# A nanobody against the lipoic acid-binding regulatory protein from Aeromonadales

Target sequence: MFMTDSYNKLEKLMEFPCVVGFRVIVDASIVNSLVEVEKAINEVEAGIMQKITDEPRKSSKGNYVSYTIPVKVNKADNLKLLYEKISALPCVKHVI

Starting nanobody, numbered sequentially along the chain: QVQLVESGGGLVQAGGSLRLSCAASGRGYRPTIMGWFRQAPGKEREFVAVVVTKSGTTDYAHSVKGRFTISRDNAKNTVYLQMNSLKPEDTAVYYCAVVARDLRGIPHFYWGQGTQVTVSS

Structure prediction before any mutation:
């Protein structure tokens, strides 16, 4: 999770709209994790999640799977809200 | 999409040095801003350093000025972080951050997976 100062620095570096590749790490044992992540993304703004084109990456022990999820972020407030909503999901270990 | 490969992390004694690298690749993407953030256990992610690729303009977190230097190799789309005079409080996972524009000029933002830096006393 970003601190207020780090968020402000990141926001100043970005131009919106911007496609952000969220790196979402989920528990490999939980089924339908991507469905839950997509639902959380759509709660911020419908239709902003783009097609995932990168292969998922498994952790060395196979306990976690990492996805890079492209999301069209139309304004800075949505970036913060996306991190909050995705990271709050029970299936999500970490969002980078 | 843009792929980021970070390297150069590791264990080092206080006062030592490390050099981090982050290579950005992706056909049809042009990096415009490259930088580093870090996150220590139990703390929020914080800004470390950034470079604007075209102008070469840099900026640093106050806590690292004079010790860390960001640089880039535009031919390889690679950014480096030279970390000197390392302190235990520099211990963190270091994340590469890249803004790259696609062929339509749309900005895309990406994080690397992170590389661990551990500074022992």
């Amino acid at each position: 999770m970003f601190m207020t100062d780090s968020y402000n620095k990141l926001e100043k570096l970005m131009e919106f709209p911007c496609v952000v590749g969220f790196r979402v790490i989920v528990d490999a044992s939980i089924v339908n994790s991507l469905v839950e992540v997509e639902k959380a993304i759509n709660e911020v703004e419908a239709g902003i999640m783009q097609k995932i084109t990168d292969e998922p990456r498994k952790s060395s022990k196979g306990n976690y799977v990492s996805y890079t999820i492209p999301v069209k972020v139309n304004k800075a407030d949505n970036l913060k809200l996306l991190y909050e909503k995705i990271s709050a999901l029970p299936c999500v270990k970490h969002v980078i | 999409q843009v792929q980021l490969v970070e390297s150069g992390g590791g264990l080092v004694q206080a006062g030592g040095s490390l050099r981090l690298s982050c290579a950005a690749s992706g056909r049809g993407y042009r990096p415009t801003i490259m930088g580093w953030f870090r996150q220590a256990p139990g703390k929020e992610r914080e800004f470390v350093a950034v470079v604007v690729t075209k102008s070469g303009t840099t900026d640093y977190a106050h806590s690292v000025k004079g010790r860390f230097t960001i640089s880039r190799d535009n031919a390889k789309n690679t950014v480096y972080l030279q970390m000197n005079s390392l302190k235990p409080e520099d211990t963190a996972v270091y994340y590469c951050a890249v803004v790259a524009r696609d062929l339509r000029g749309i900005p895309h933002f990406y994080w690397g997976q992170g590389t661990q830096v551990t500074v022992s006393s």

All structures and outcomes here are computed predictions, untested by experiment.

## CDR3 position 109 and other loop contacts

Should I expect the binder replacement F109→S to leave predicted binding intact, or change it?

Prediction: Change it, much for the worse. In CDR3, F109 rests its ring against target L10, M14 and V20, while its backbone hydrogen-bonds to target V19 and G21. Serine keeps the backbone bonds but loses the packing, which suggests that this hydrophobic patch needs a substantial nonpolar side chain. The starting design remains the current lead.

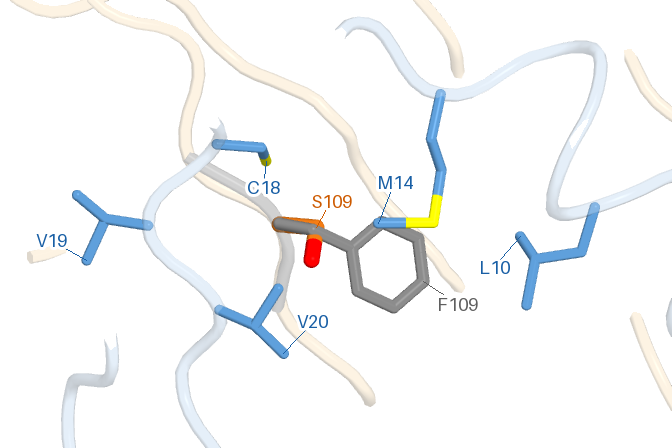
F109→S, with the old side chain gray, the new one orange, and target L10, M14, C18, V19 and V20 blue. The close-ups each come from a single predicted structure, whose polar contacts are dashed; a bond that most other predictions lack is treated as absent in the text.

Is predicted binding better after D59→E + F109→R, or not?

Prediction: Not. It's far worse. In CDR2, E59 preserves the salt bridge to target K9. Binder R109 keeps the backbone bonds, still touches target L10 and M14, and hydrogen-bonds to target Y83, but leaves V20. A charge among nonpolar groups is the likelier cause, although neither replacement is tested alone.

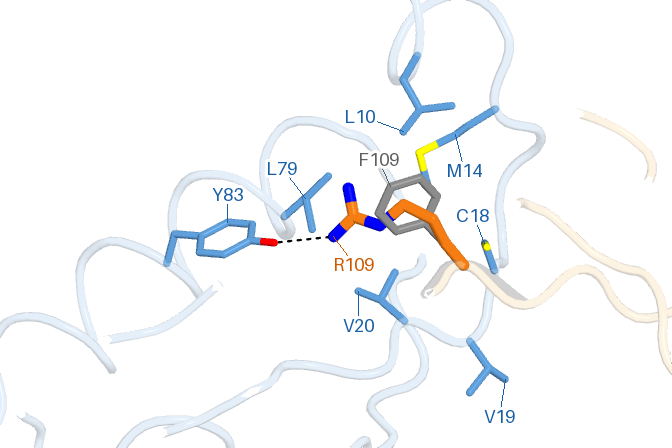
F109→R beside target L10, M14, V20 and Y83.

If the binder carried F109→D, would its modelled binding get stronger?

Prediction: No, it would weaken greatly. No reliable pose emerges, so the new contacts are unknown. Aspartate is short and charged, and probably cannot take over the ring's place against target L10, M14 and V20.

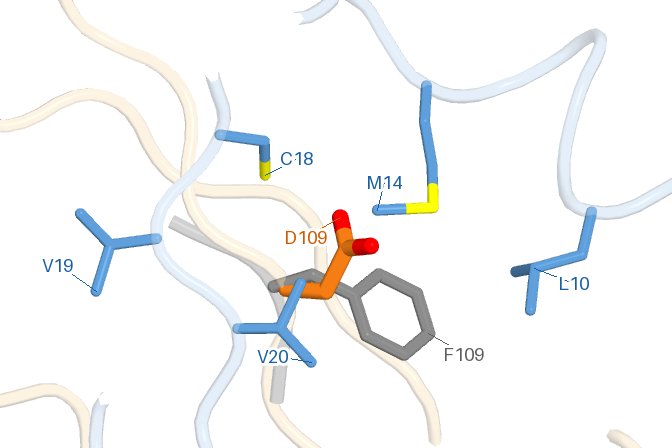
F109→D laid onto the earlier design's pose, near target L10, M14 and V20.

Quick check on R101→K + H108→F: predicted gain, loss, or wash?

Prediction: A large loss. In CDR3, R101 forms a salt bridge with target E15, whereas lysine, despite its matching charge, finds no lasting partner. Binder H108 lies against target V19, and phenylalanine meets target G21 and T68 instead. Binder Q1 also lets go of target T53 and D54. Either replacement could be responsible.

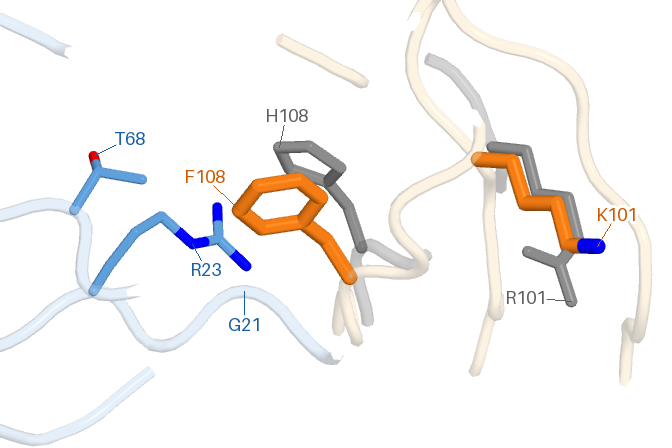
R101→K + H108→F with target G21, R23 and T68, the old binder laid onto the new pose.

Should I expect I33→D + F109→K to preserve modelled binding, or change it?

Prediction: Change it, sharply for the worse. I33 in CDR1 normally touches target L13, so both replacements trade a hydrophobic contact for a charge. That plausibly explains the result, but the variant cannot be placed with confidence.

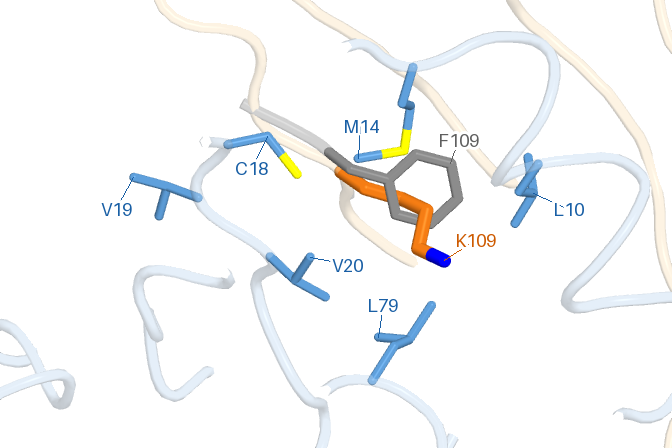
F109→K with target L10, M14, V20 and L79.

Is computed binding better after F109→N + Y110→N, or not?

Prediction: No, it's much worse. The binder gives up the ring facing the hydrophobic patch and the neighbouring ring lying on target G21. The pose is uncertain, but the result suggests that polar side chains suit this stretch poorly even when uncharged.

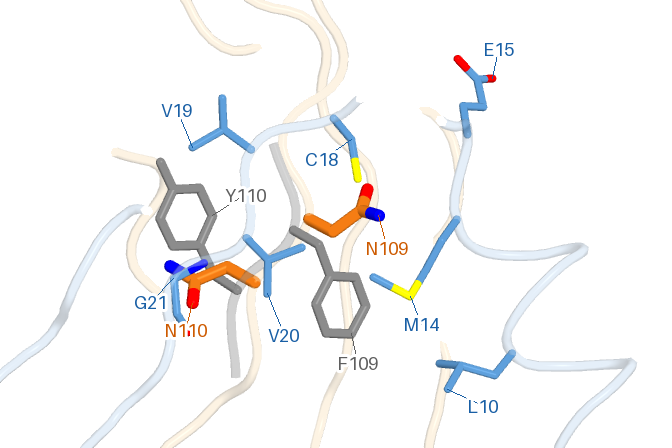
F109→N + Y110→N near target L10, M14, V20 and G21.

If the binder carried F109→E, would its predicted binding get stronger?

Prediction: No, it would become far weaker, again without a dependable pose. Glutamate reaches farther than aspartate, but burying its carboxylate against target L10, M14 and V20 would presumably be costly too. The starting design is still the current lead.

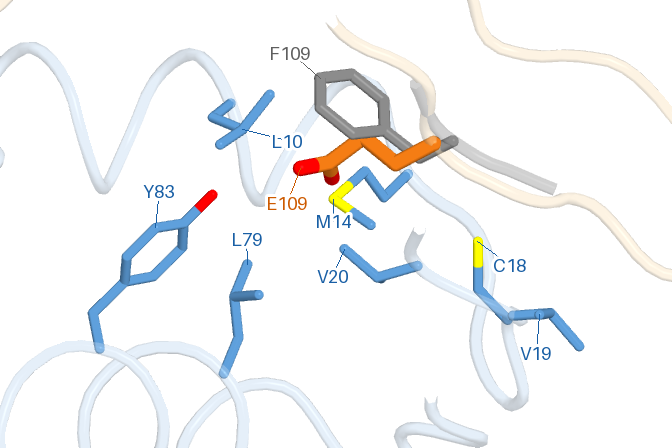
F109→E laid onto the earlier design's pose, with target L10, M14, V20 and Y83.

## CDR3 along the target strand

Quick check on R101→L + I106→Y: predicted gain, loss, or wash?

Prediction: Loss. Binder I106 only grazes target V19, while tyrosine spreads across target P17, C18 and V19. Leucine at 101, however, loses the salt bridge to target E15 and makes no stable contact in its place. The added packing may be too little to compensate.

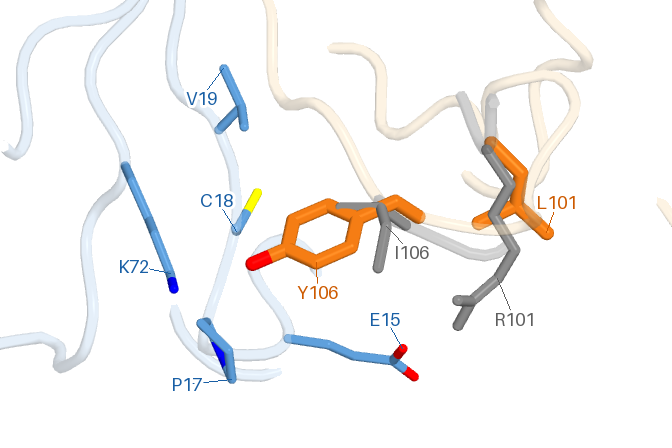
R101→L + I106→Y beside target E15, P17, C18 and V19.

Should I expect F109→L + Y110→T to leave computed binding intact, or change it?

Prediction: Change it, for the better. Leucine retains the packing against target L10, M14 and V20 and the backbone bonds, so an aromatic ring appears unnecessary. Threonine gives up tyrosine's contact with target G21. In the framework, R45 gains a hydrogen bond to the backbone of target V95, and W111 reaches target L10. The credit cannot be divided, and both replacements enter the current lead.

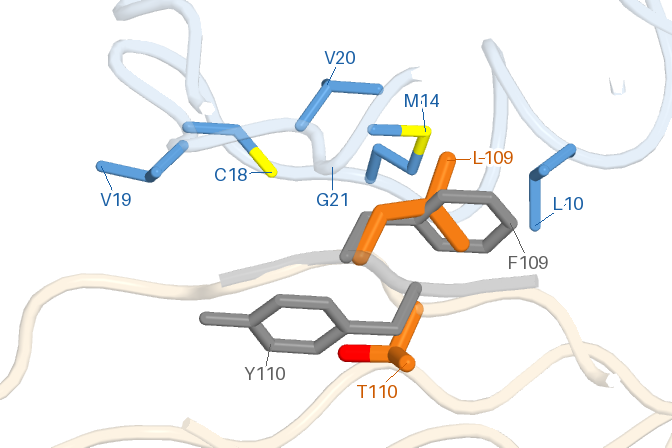
F109→L + Y110→T with target L10, M14, V20 and G21.

Is predicted binding better after P107→M, or not?

Prediction: Not better; about unchanged. Like proline, methionine touches target C18 and pairs with the backbone of target V19. It adds a backbone bond to target G21, plausibly through the amide hydrogen that proline lacks. The pose shifts, with binder R104 reaching target T53 and D54 as binder R45 leaves target V95 and I96. These changes may cancel, and P107 stays.

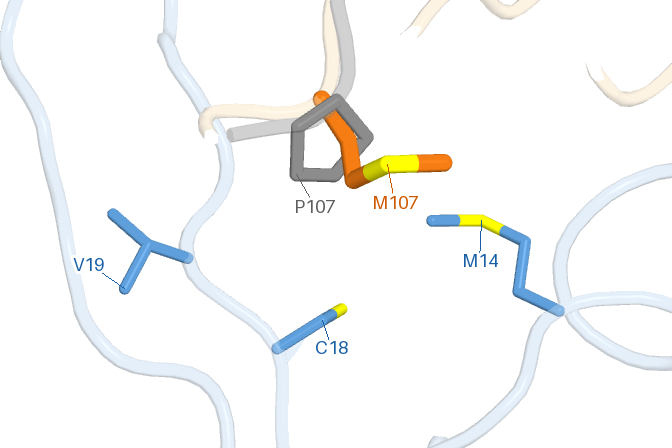
P107→M with target M14, C18 and V19, the old binder laid onto the new pose.

## The CDR1, CDR2 and CDR3 loops

If the binder carried D59→N, would its modelled binding get stronger?

Prediction: No, it would stay about the same. Neutral asparagine loses the salt bridge and only brushes target K9, suggesting that this charge pair contributes little. The current lead keeps D59.

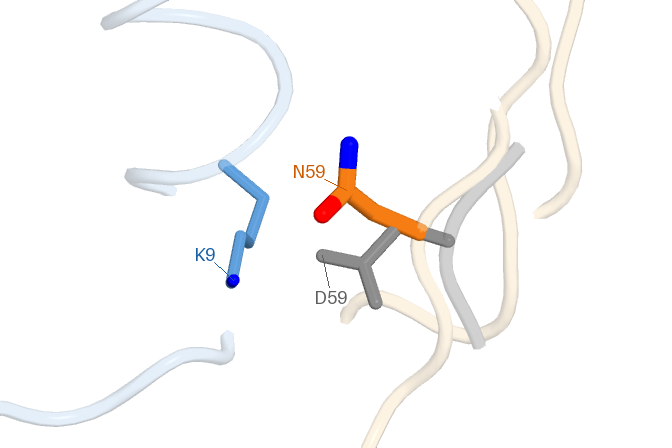
D59→N beside target K9.

Quick check on P107→R + L109→F: predicted gain, loss, or wash?

Prediction: Wash. In a shifted pose, arginine keeps proline's contacts, adding packing against target M14 and a backbone bond to target G21. The restored phenylalanine extends beyond the usual patch to target Y7 and L79, but lacks leucine's backbone bonds. The trade appears even, and neither replacement is kept.

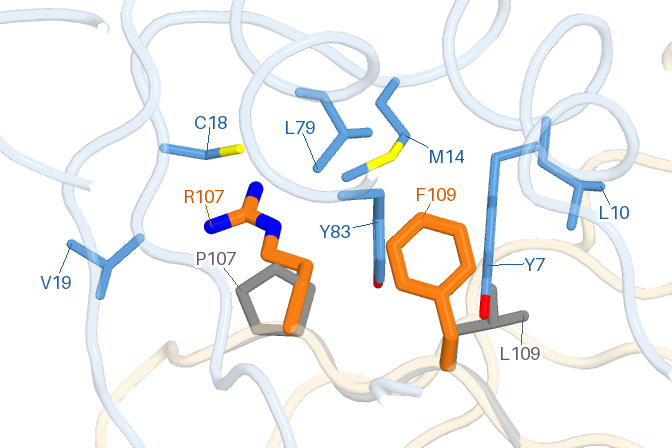
P107→R + L109→F with target Y7, L10, M14, C18 and L79, the old binder laid onto the new pose.

Should I expect Y29→F + S55→N to leave predicted binding as it is, or change it?

Prediction: Change it, for the better. Neither CDR1 position 29 nor CDR2 position 55 holds a lasting target contact before or after, so their contacts do not explain the gain. Elsewhere, binder F37 meets target F2, and binder R45 and E46 engage target M3, while contacts from binder W111 to target L10 and binder Q113 to target R23 disappear. Both replacements join the current lead.

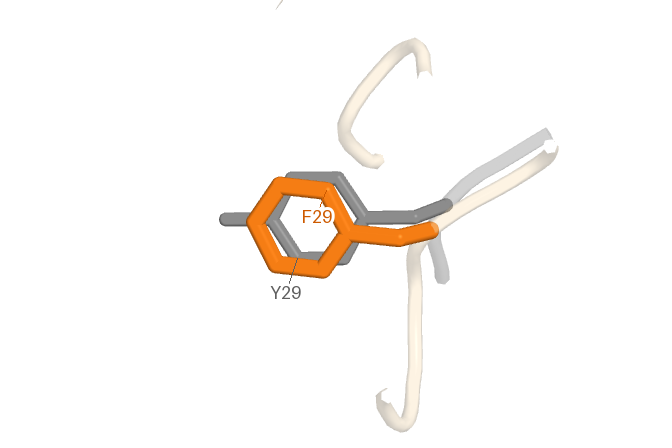
Y29→F, with no target residue close enough to be drawn.

Is computed binding better after R101→H + P107→A, or not?

Prediction: Not. It's worse. Histidine loses the salt bridge to target E15. Alanine makes backbone bonds to target V19 and G21, but lacks the packing that proline now has against target E15 and C18. The binder also adopts a different pose, making the cause hard to assign.

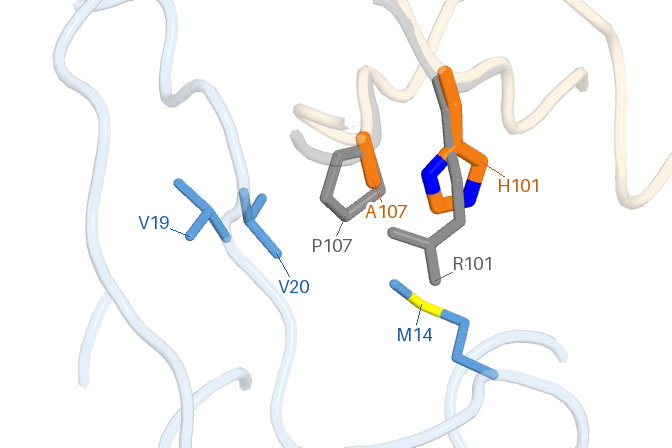
R101→H + P107→A with target M14, V19 and V20, the old binder laid onto the new pose.

## Around target L13 and M14

If the binder carried L109→T, would its predicted binding get stronger?

Prediction: No, it would weaken greatly. Threonine keeps the backbone bonds and touches target V20, but loses target M14. Binder F37 also parts from target F2 and L10. Like serine, threonine seems too small and polar for the patch.

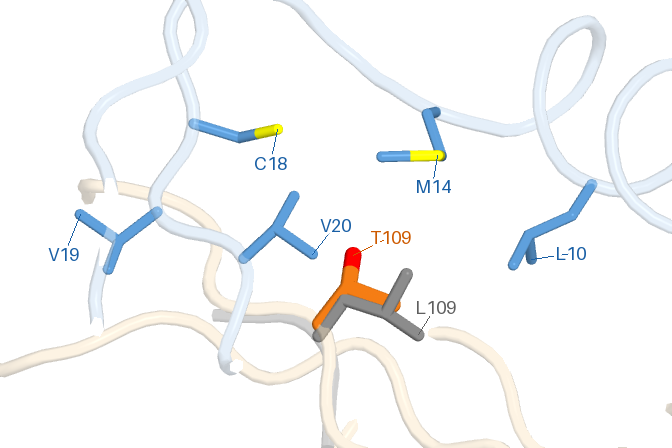
L109→T beside target L10, M14 and V20.

Quick check on V50→A + L109→R: predicted gain, loss, or wash?

Prediction: A large loss, with no trustworthy pose. Alanine shortens the CDR2 side chain that touches target L13, and arginine brings a charge where leucine meets target M14 and V20. Earlier variants cast suspicion on arginine, though alanine may contribute.

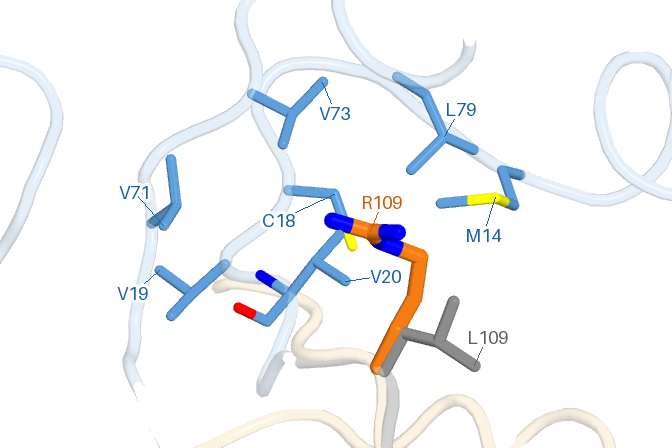
L109→R laid onto the earlier design's pose, near target M14, V20, V71 and L79.

Should I expect V99→I to leave modelled binding intact, or change it?

Prediction: Change it, for the better. V99 in CDR3 makes no consistent target contact, whereas isoleucine, one carbon larger, reaches target M14. Binder L109 also regains target L10, and binder D59 settles against target K9. Fuller coverage of the hydrophobic patch is the likely benefit, and I99 is kept.

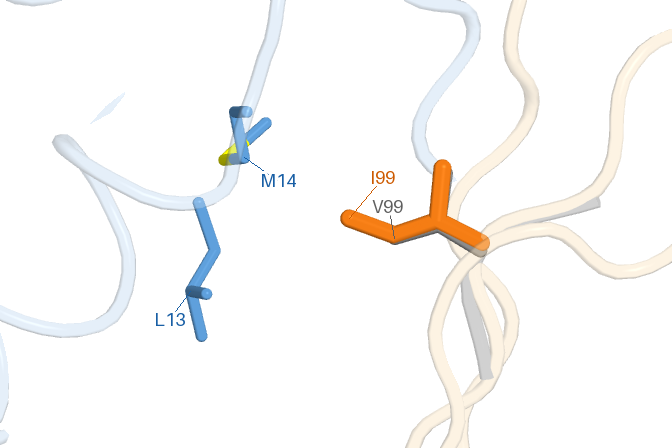
V99→I beside target L13 and M14.

## The whole interface

The best design carries Y29→F + S55→N + V99→I + F109→L + Y110→T. It is predicted to bind far better than the starting nanobody, with a confidently modelled interface.

Final sequence: QVQLVESGGGLVQAGGSLRLSCAASGRGFRPTIMGWFRQAPGKEREFVAVVVTKNGTTDYAHSVKGRFTISRDNAKNTVYLQMNSLKPEDTAVYYCAVIARDLRGIPHLTWGQGTQVTVSS

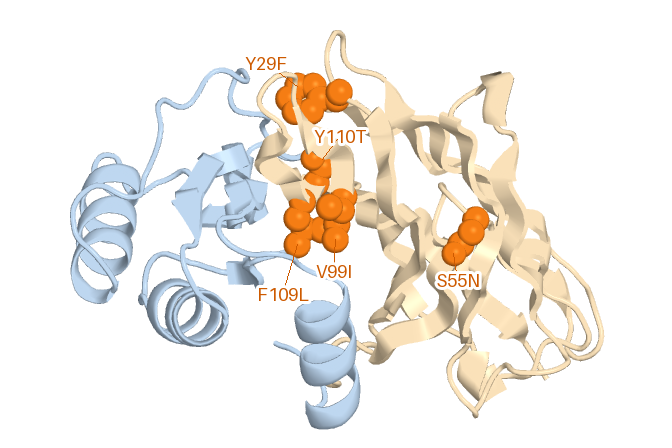
The final complex, with the target pale blue, the binder pale orange, and side chains that differ from the start as orange spheres.

The predictions favor a CDR3 that pairs its backbone with target V19 and G21 while covering target L10, M14 and V20. That calls for a sizeable hydrophobic side chain at binder position 109, leucine or phenylalanine, helped by isoleucine at 99. Binder R101 seems worth keeping opposite target E15: every variant replacing it fares worse, although each also carries another replacement. Binder positions 59, 107 and 110 appear more tolerant, and F29 with N55 is favored for reasons that remain unclear.

Around this core, binder I33 and V50 cover target L13, while framework F37, E44, R45 and W111 engage the target's chain ends. Their individual importance is untested. Above all, the predictions favor keeping charged, polar or small side chains out of binder position 109, where intact backbone bonds do not appear to make up for lost packing.